Client: The target is the YhzD-like protein from Laceyella: MYHMTVYSENGEVLIDQAVEAATDAAAKQEAHRLLQEKGYETKPHRVFHRTGRLVMFKPHQFDTKTSKATI

The starting nanobody, numbered sequentially along its chain, is: QVQLAETGGGLVQPGGARTLSCAASESISSFVFMGWYRQAPGKPRELVAEINSLGETYYGDSLKGRFTISRDNAANTVNLQMNNLAPEDTALYYCNAISLRGDRTRHYWGQGTQVTVSS

The two are predicted to dock like this:
């Protein structure tokens, strides 16, 4: 039972969905596939087991060009 | 209608320490993640620390070793212990919580508490 969120740099929700996988490795592989399919690899994202265990995490790392709040 | 309230901000001298607390209007066990972000004037908001419902922690890259996040289930708070504070730690510190109900997440933010490091 895994879940995936992806946000734009402005905090817009781009992906917020369940990821069907039996293991952390399978969840990571499926999440990578989705990120590549949408071109979202560099966007803030989180892939986690429903208990909160992180599998993949890219928090907002704002530079001086962005000032939006993190989701 | 979740509300997050930060406390513990204020003025502190360089090298000093401070503990921030975030109280939630519902049980903190209902959030998959809770954490702290900060934003200095003219800079983007950045992750400071995060703790999940299992008690596992994640820290922003530049903050490792000086800051500690913890949960206090009895007080229903998430706390940030900040040690060896420097002027670059001056910022508005925000509590953040993320819930997962069914197949959707919800994000909550506090109003922020100011920490100012100066002599």
């Amino acid at each position: 039972m895994y879940h995936m969120t992806v946000y734009s740099e402005n905090g817009e929700v781009l992906i917020d969905q369940a990821v069907e996988a039996a293991t952390d490795a399978a969840a990571k592989q499926e999440a990578h596939r989705l990120l590549q399919e949408k071109g979202y690899e560099t966007k803030p994202h989180r892939v986690f087991h429903r208990t909160g265990r992180l599998v993949m995490f890219k928090p907002h790392q704002f530079d001086t060009k962005t000032s939006k709040a993190t989701i | 209608q979740v509300q997050l309230a930060e406390t513990g901000g204020g003025l502190v001298q360089p090298g000093g320490a401070r503990t921030l607390s975030c109280a939630a209007s519902e049980s903190i066990s209902s959030f998959v993640f809770m954490g702290w972000y900060r934003q200095a004037p003219g800079k983007p908001r950045e992750l400071v620390a995060e703790i999940n419902s299992l008690g596992e922690t994640y820290y922003g890259d530049s903050l490792k070793g000086r800051f500690t996040i913890s949960r206090d289930n009895a007080a229903n708070t998430v706390n940030l212990q900040m040690n060896n504070l420097a002027p670059e730690d001056t910022a508005l510190y925000y509590c953040n919580a993320i819930s997962l109900r069914g197949d959707r997440t919800r994000h909550y933010w506090g109003q922020g508490t100011q920490v100012t490091v100066s002599s």

Consultant: All structures and binding effects here are computed predictions, not measurements.

Client: The first step combines N52I and L54I in CDR2 with T105I in CDR3. What happens?

Consultant: A large predicted loss, with no reliable binding pose. In the parent sequence, N52 hydrogen-bonds to the backbone of target G52, L54 rests on target T51, and T105 hydrogen-bonds to target Y7 and D16. Isoleucine side chains cannot form hydrogen bonds, which may contribute. The mutations are dropped.

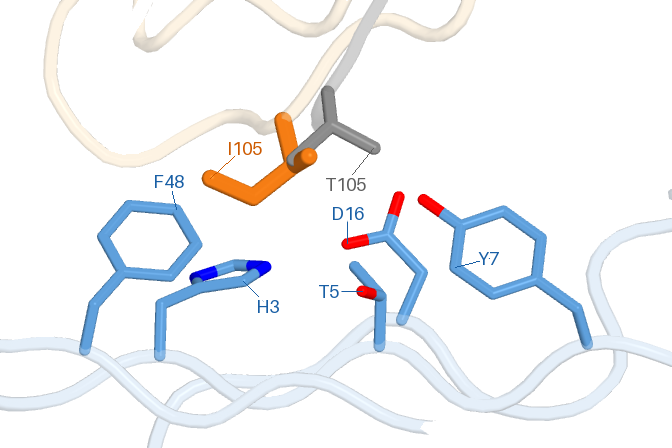
T105I near target T5, Y7 and D16, with the old side chain gray, the new one orange and target residues blue. In every panel, a dashed line is a polar contact in that particular model; the text follows the consensus of the predictions, so the two can differ.

Client: What about F33D in CDR1 with E50I in CDR2?

Consultant: This is expected to be a much weaker binder, without a dependable pose. F33 covers target R46, F48, G52 and L54, while E50 forms a salt bridge with target R46. Putting a charge on that largely nonpolar patch and removing an ion pair could both hurt.

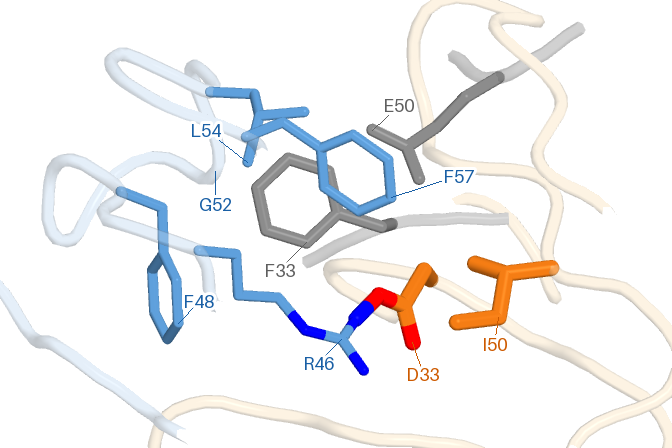
F33D and E50I with target R46, F48 and L54.

Client: And F33T alone?

Consultant: It is expected to reduce affinity. Threonine only grazes target R46, and binder N52 loses its hydrogen bond. New contacts elsewhere apparently cannot replace the broad phenyl ring, so F33 stays.

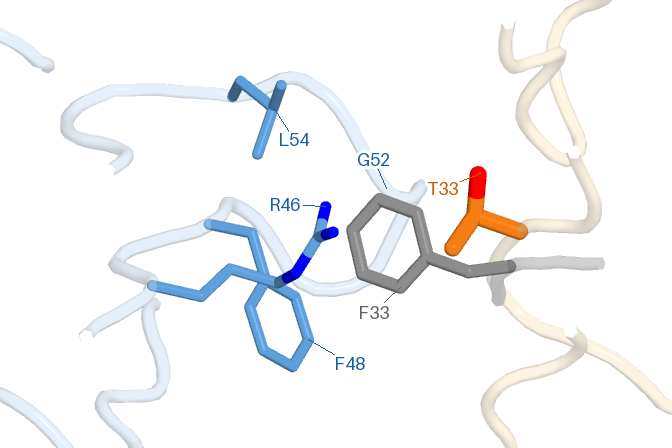
F33T with target R46, F48, G52 and L54.

Client: How does E50Q do?

Consultant: Predicted affinity is essentially unchanged. The salt bridge to target R46 becomes a hydrogen bond, suggesting that a neutral polar partner can serve this arginine. The parent sequence keeps E50.

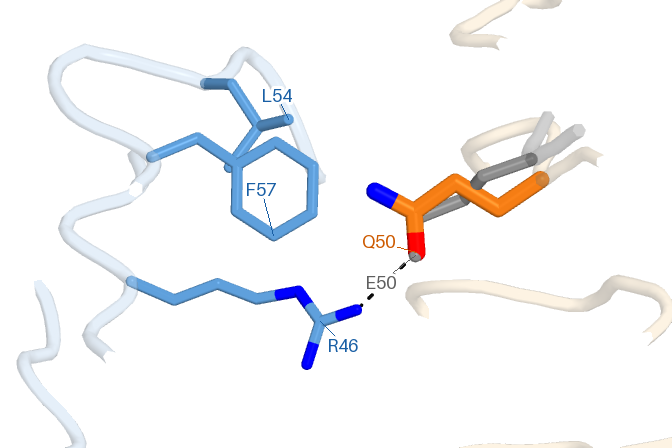
E50Q with target R46, L54 and F57.

Client: Next come L54V, L100P and T105L.

Consultant: The predicted loss is large, and no pose is trustworthy. Valine shortens the side chain lying on target T51, and leucine removes the hydroxyl of T105. Proline constrains CDR3 where L100 meets target H3, F48 and R50. Any of these could be responsible, and none is kept.

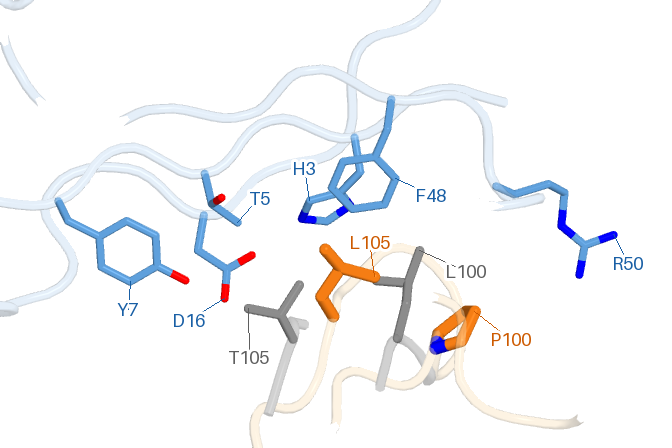
T105L and L100P with target H3, D16, F48 and R50.

Client: What does H107D do in CDR3?

Consultant: It brings a predicted gain and enters the parent sequence. Aspartate keeps the hydrogen bond and packing with target Y7 but leaves target I71. Binder T105 loses its bond to that tyrosine, while framework Y37 now packs against target P59 and H60 and bonds to the latter's backbone. The shorter side chain may let the framework settle closer.

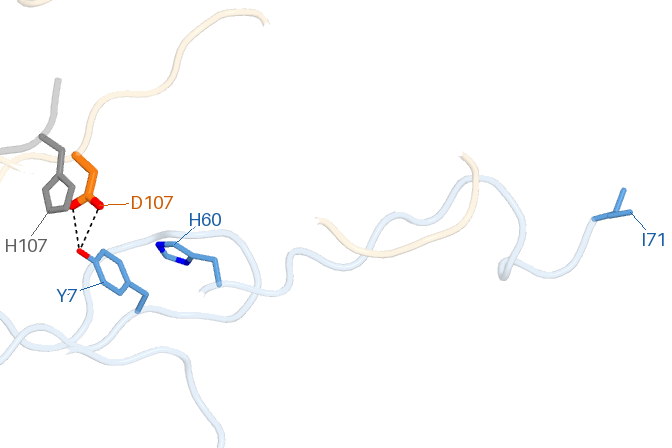
H107D with target Y7, H60 and I71.

Client: On that background, what about L100F?

Consultant: No real change is predicted. Phenylalanine touches the same target H3, F48 and R50. Some packing shifts elsewhere, and binder D103 loses its salt bridge to target R50. The ring seems tolerated, but L100 stays in this step.

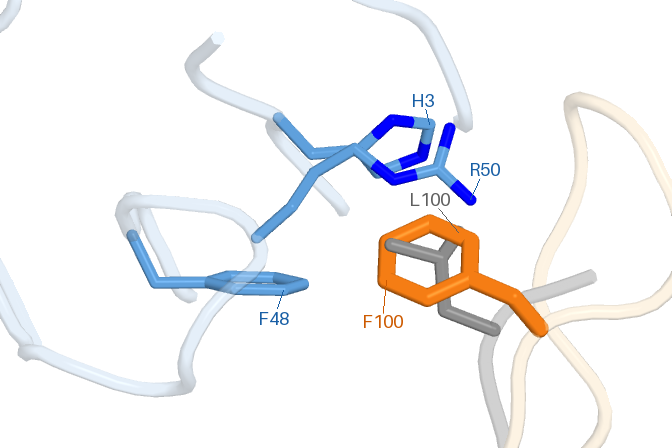
L100F with target H3, F48 and R50.

Client: Suppose F33V comes with N52W?

Consultant: The pair is expected to make a weaker binder and is set aside. Valine has no lasting target contact, and tryptophan takes over the patch F33 covered: target R46, F48, G52 and L54. The hydrogen bond from N52 is gone, so covering the same surface from another position may not be enough.

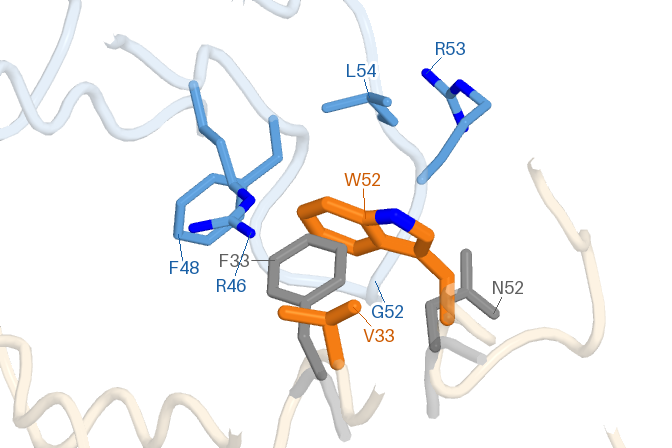
N52W and F33V with target R46, F48, G52 and L54.

Client: How about F33Y, Y58H and L100Q?

Consultant: They are expected to reduce affinity sharply, leaving no credible pose. Tyrosine adds a hydroxyl at the F33 patch, histidine shrinks the ring lying on target L54, and glutamine puts an amide where leucine packs against target F48. Extra polarity at these packing sites is a plausible cause.

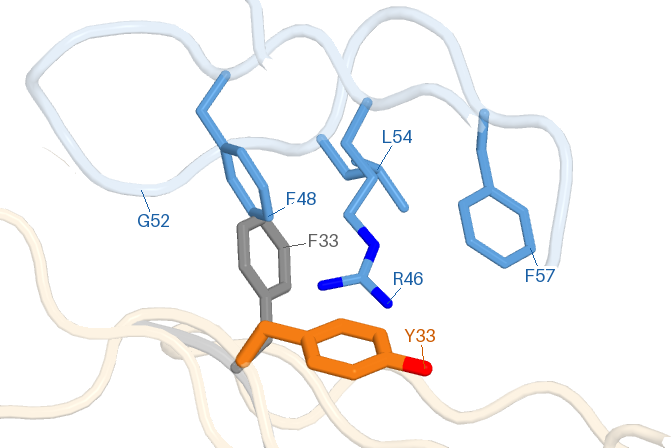
F33Y with target R46, F48, G52 and L54.

Client: What follows from V32F in CDR1 and Y58M in CDR2?

Consultant: A predicted gain, and both join the parent sequence. V32 only brushes target F48 and R50, whereas phenylalanine packs against both and target G52. Methionine keeps the contact with target L54 and adds target F57. Binder T105 also gains hydrogen bonds to target H3 and T5. Fuller nonpolar coverage probably helps, though neither mutation can be credited alone.

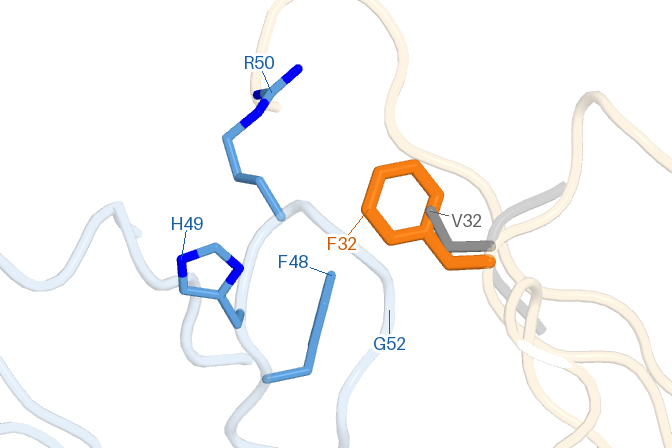
V32F with target F48, R50 and G52.

Client: And S53I in CDR2?

Consultant: Predicted binding stays about level. Serine's hydrogen bond to the backbone of target T51 gives way to light contact with target T51 and G52, so that bond looks dispensable. The parent sequence is unchanged.

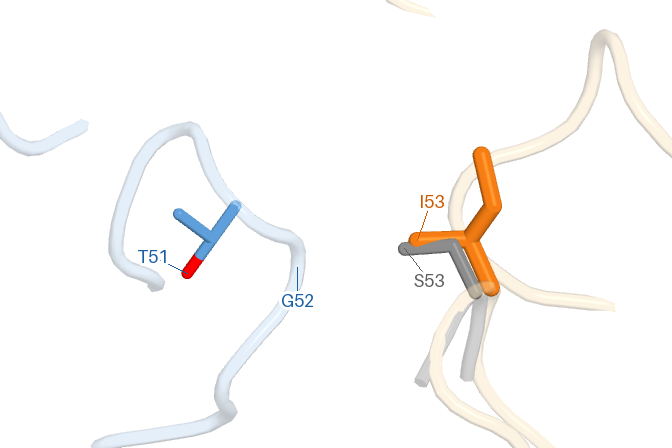
S53I with target T51 and G52.

Client: The next step has F33W, L54I and M58G.

Consultant: It is expected to be a far weaker binder, with no reliable pose. Tryptophan may crowd the F33 site, isoleucine reshapes the contact with target T51 and R53, and glycine removes the side chain lying on target L54 and F57. Their effects cannot be separated.

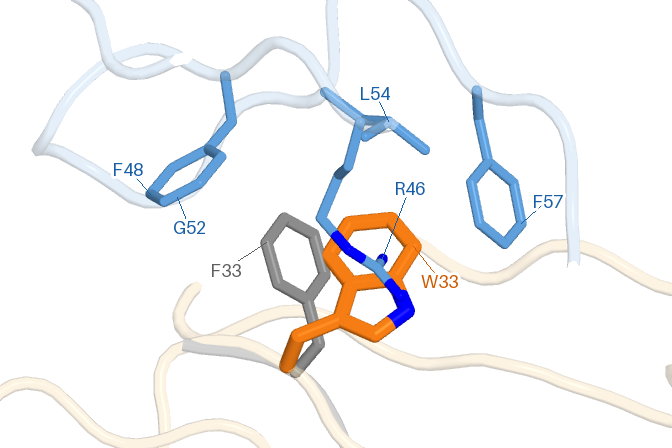
F33W, laid onto the earlier design's pose, with target R46, F48 and L54.

Client: What about N52S with D107G?

Consultant: The pair brings a large predicted loss, and the pose becomes uncertain. Serine may be too short for asparagine's bond to the backbone of target G52, and glycine has no side chain to offer target Y7. Two separate polar anchors are probably disturbed at once.

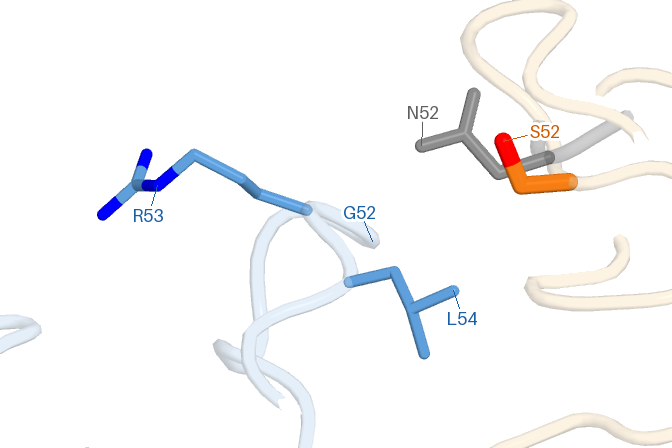
N52S with target G52, R53 and L54.

Client: What if F32V and M58Y are combined with G102S in CDR3?

Consultant: That is expected to reduce affinity, so the parent sequence stands. Position 32 again scarcely reaches target F48 and R50, position 58 leaves target F57, and binder T105 loses its bonds to target H3 and T5. Position 102 has no stable contact either way, so the two reversions are the likelier cause.

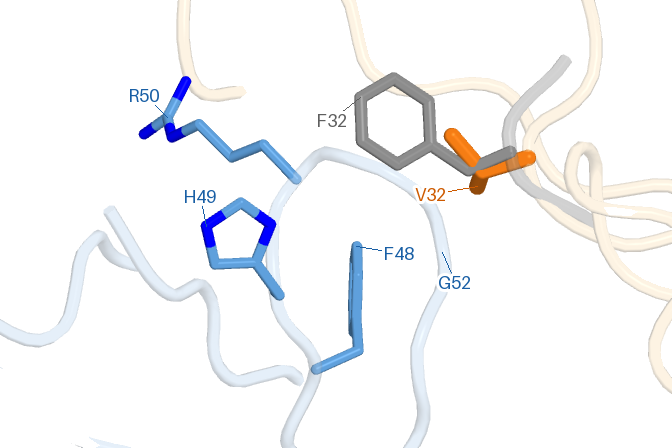
F32V with target F48, R50 and G52.

Client: How do E50L, N52T and T105V fare?

Consultant: They give a predicted loss and are not kept. Leucine still touches target F57 but cannot pair with target R46, which binder D107 picks up. Threonine loses the bond to target G52. Valine retains the backbone bond to target D16 but not the side-chain bonds to target H3, T5 and D16. Similar shapes apparently do not replace these polar groups.

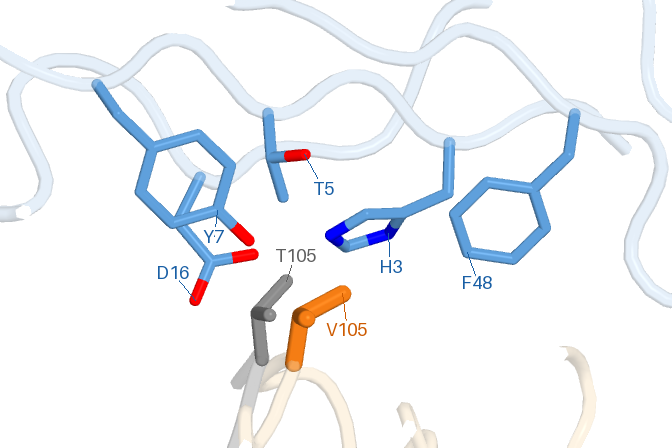
T105V with target H3, T5, D16 and F48.

Client: And F33M with R104S in CDR3?

Consultant: A much weaker binder is expected, with no convincing pose. Methionine is nonpolar but lacks the flat ring that lies on target R46, F48 and L54. R104 only skims target D16, so its contacts explain little, although its charge could matter.

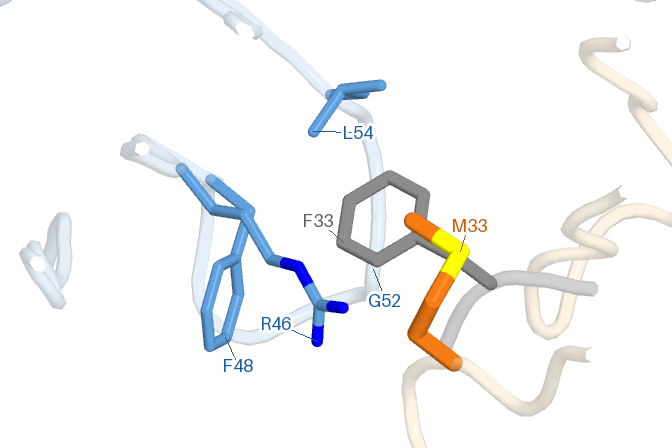
F33M with target R46, F48 and L54.

Client: What happens with S53I, T57I and L100F together?

Consultant: They are expected to enhance affinity, and all three enter the parent sequence. F100 adds target R50 to leucine's contacts with target H3 and F48. Binder I98 now meets target R46 and T105 meets target F48, while M58 loses its packing. I53 makes only glancing contact, and CDR2 position 57 has no steady contact before or after. S53I and L100F were each neutral earlier, so the contacts do not settle the source of the gain.

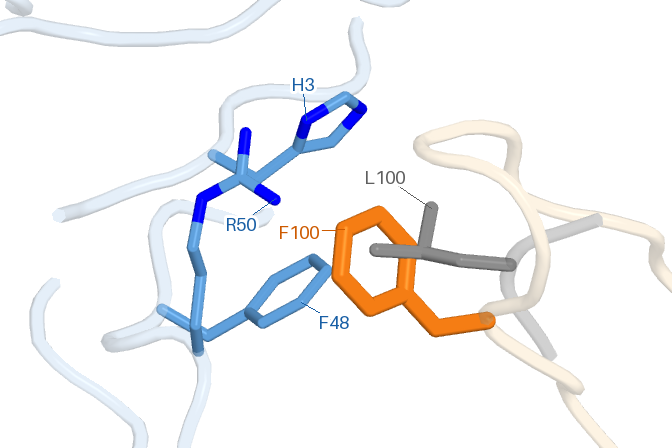
L100F with target H3, F48 and R50.

Client: What about I98H, T105S and D107H, all in CDR3?

Consultant: The result is a predicted loss, in a different pose. H98 hydrogen-bonds to target R46 and packs against target H3 and F48. S105 trades target T5 and D16 for target H3, and H107 leaves target Y7 for D16. The rearranged network seems a poorer fit and is not adopted.

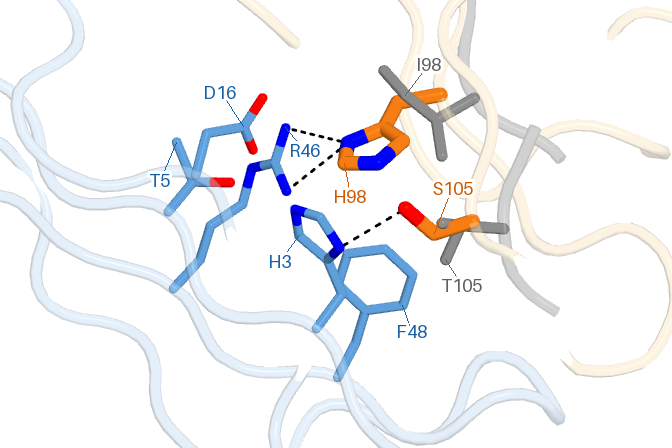
T105S and I98H, with the old binder laid onto the new pose, near target H3, D16, R46 and F48.

Client: And I53Y with R104K?

Consultant: They are expected to reduce affinity greatly. Both replace faint contacts with closer ones: tyrosine packs against target T51, and lysine against target D16, bonding to its backbone. Binder I98 leaves target R46, but the contacts do not explain so large a loss.

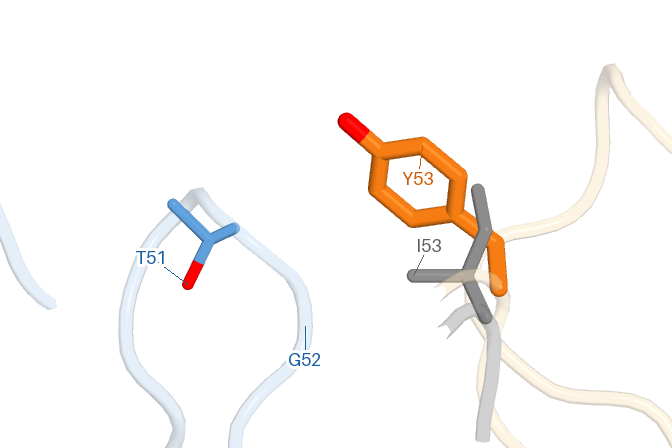
I53Y with target T51 and G52.

Client: Which design comes out best overall?

Consultant: The one carrying V32F, S53I, T57I, Y58M, L100F and H107D. It is expected to be a much stronger binder than the start, and its modelled interface is confident: QVQLAETGGGLVQPGGARTLSCAASESISSFFFMGWYRQAPGKPRELVAEINILGEIMYGDSLKGRFTISRDNAANTVNLQMNNLAPEDTALYYCNAISFRGDRTRDYWGQGTQVTVSS

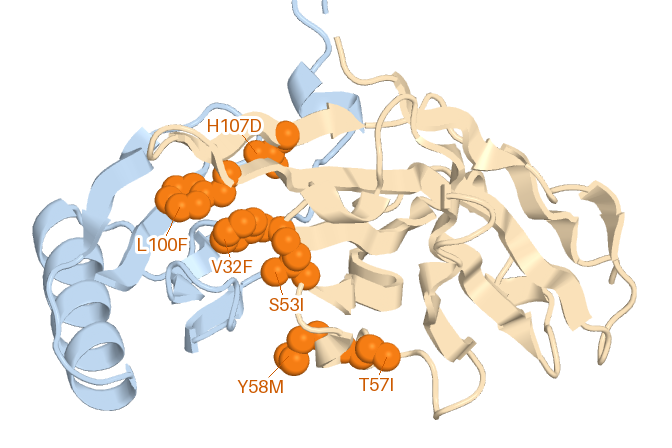
The whole final complex, with the target pale blue, the binder pale orange and side chains that differ from the start as orange spheres.

Client: What does this target want from a binder?

Consultant: The predictions favor nonpolar coverage around target F48, supplied by binder F32, F33 and phenylalanine or leucine at 100. Every variant replacing F33 fares worse, although only threonine appears alone.

Around that patch, they favor polar anchors: glutamate or glutamine at 50 for target R46, N52 for the backbone of target G52, T105 for target T5 and D16, and aspartate at 107 for target Y7. Framework Y37, R45, L47 and W109 engage the target stretch from F57 to F62. Position 53 accepts serine or isoleucine.

They argue against losing the ring at 33, stripping several polar anchors at once, or putting proline at 100, though much of this rests on combined mutations. Extra contacts alone do not guarantee a predicted gain.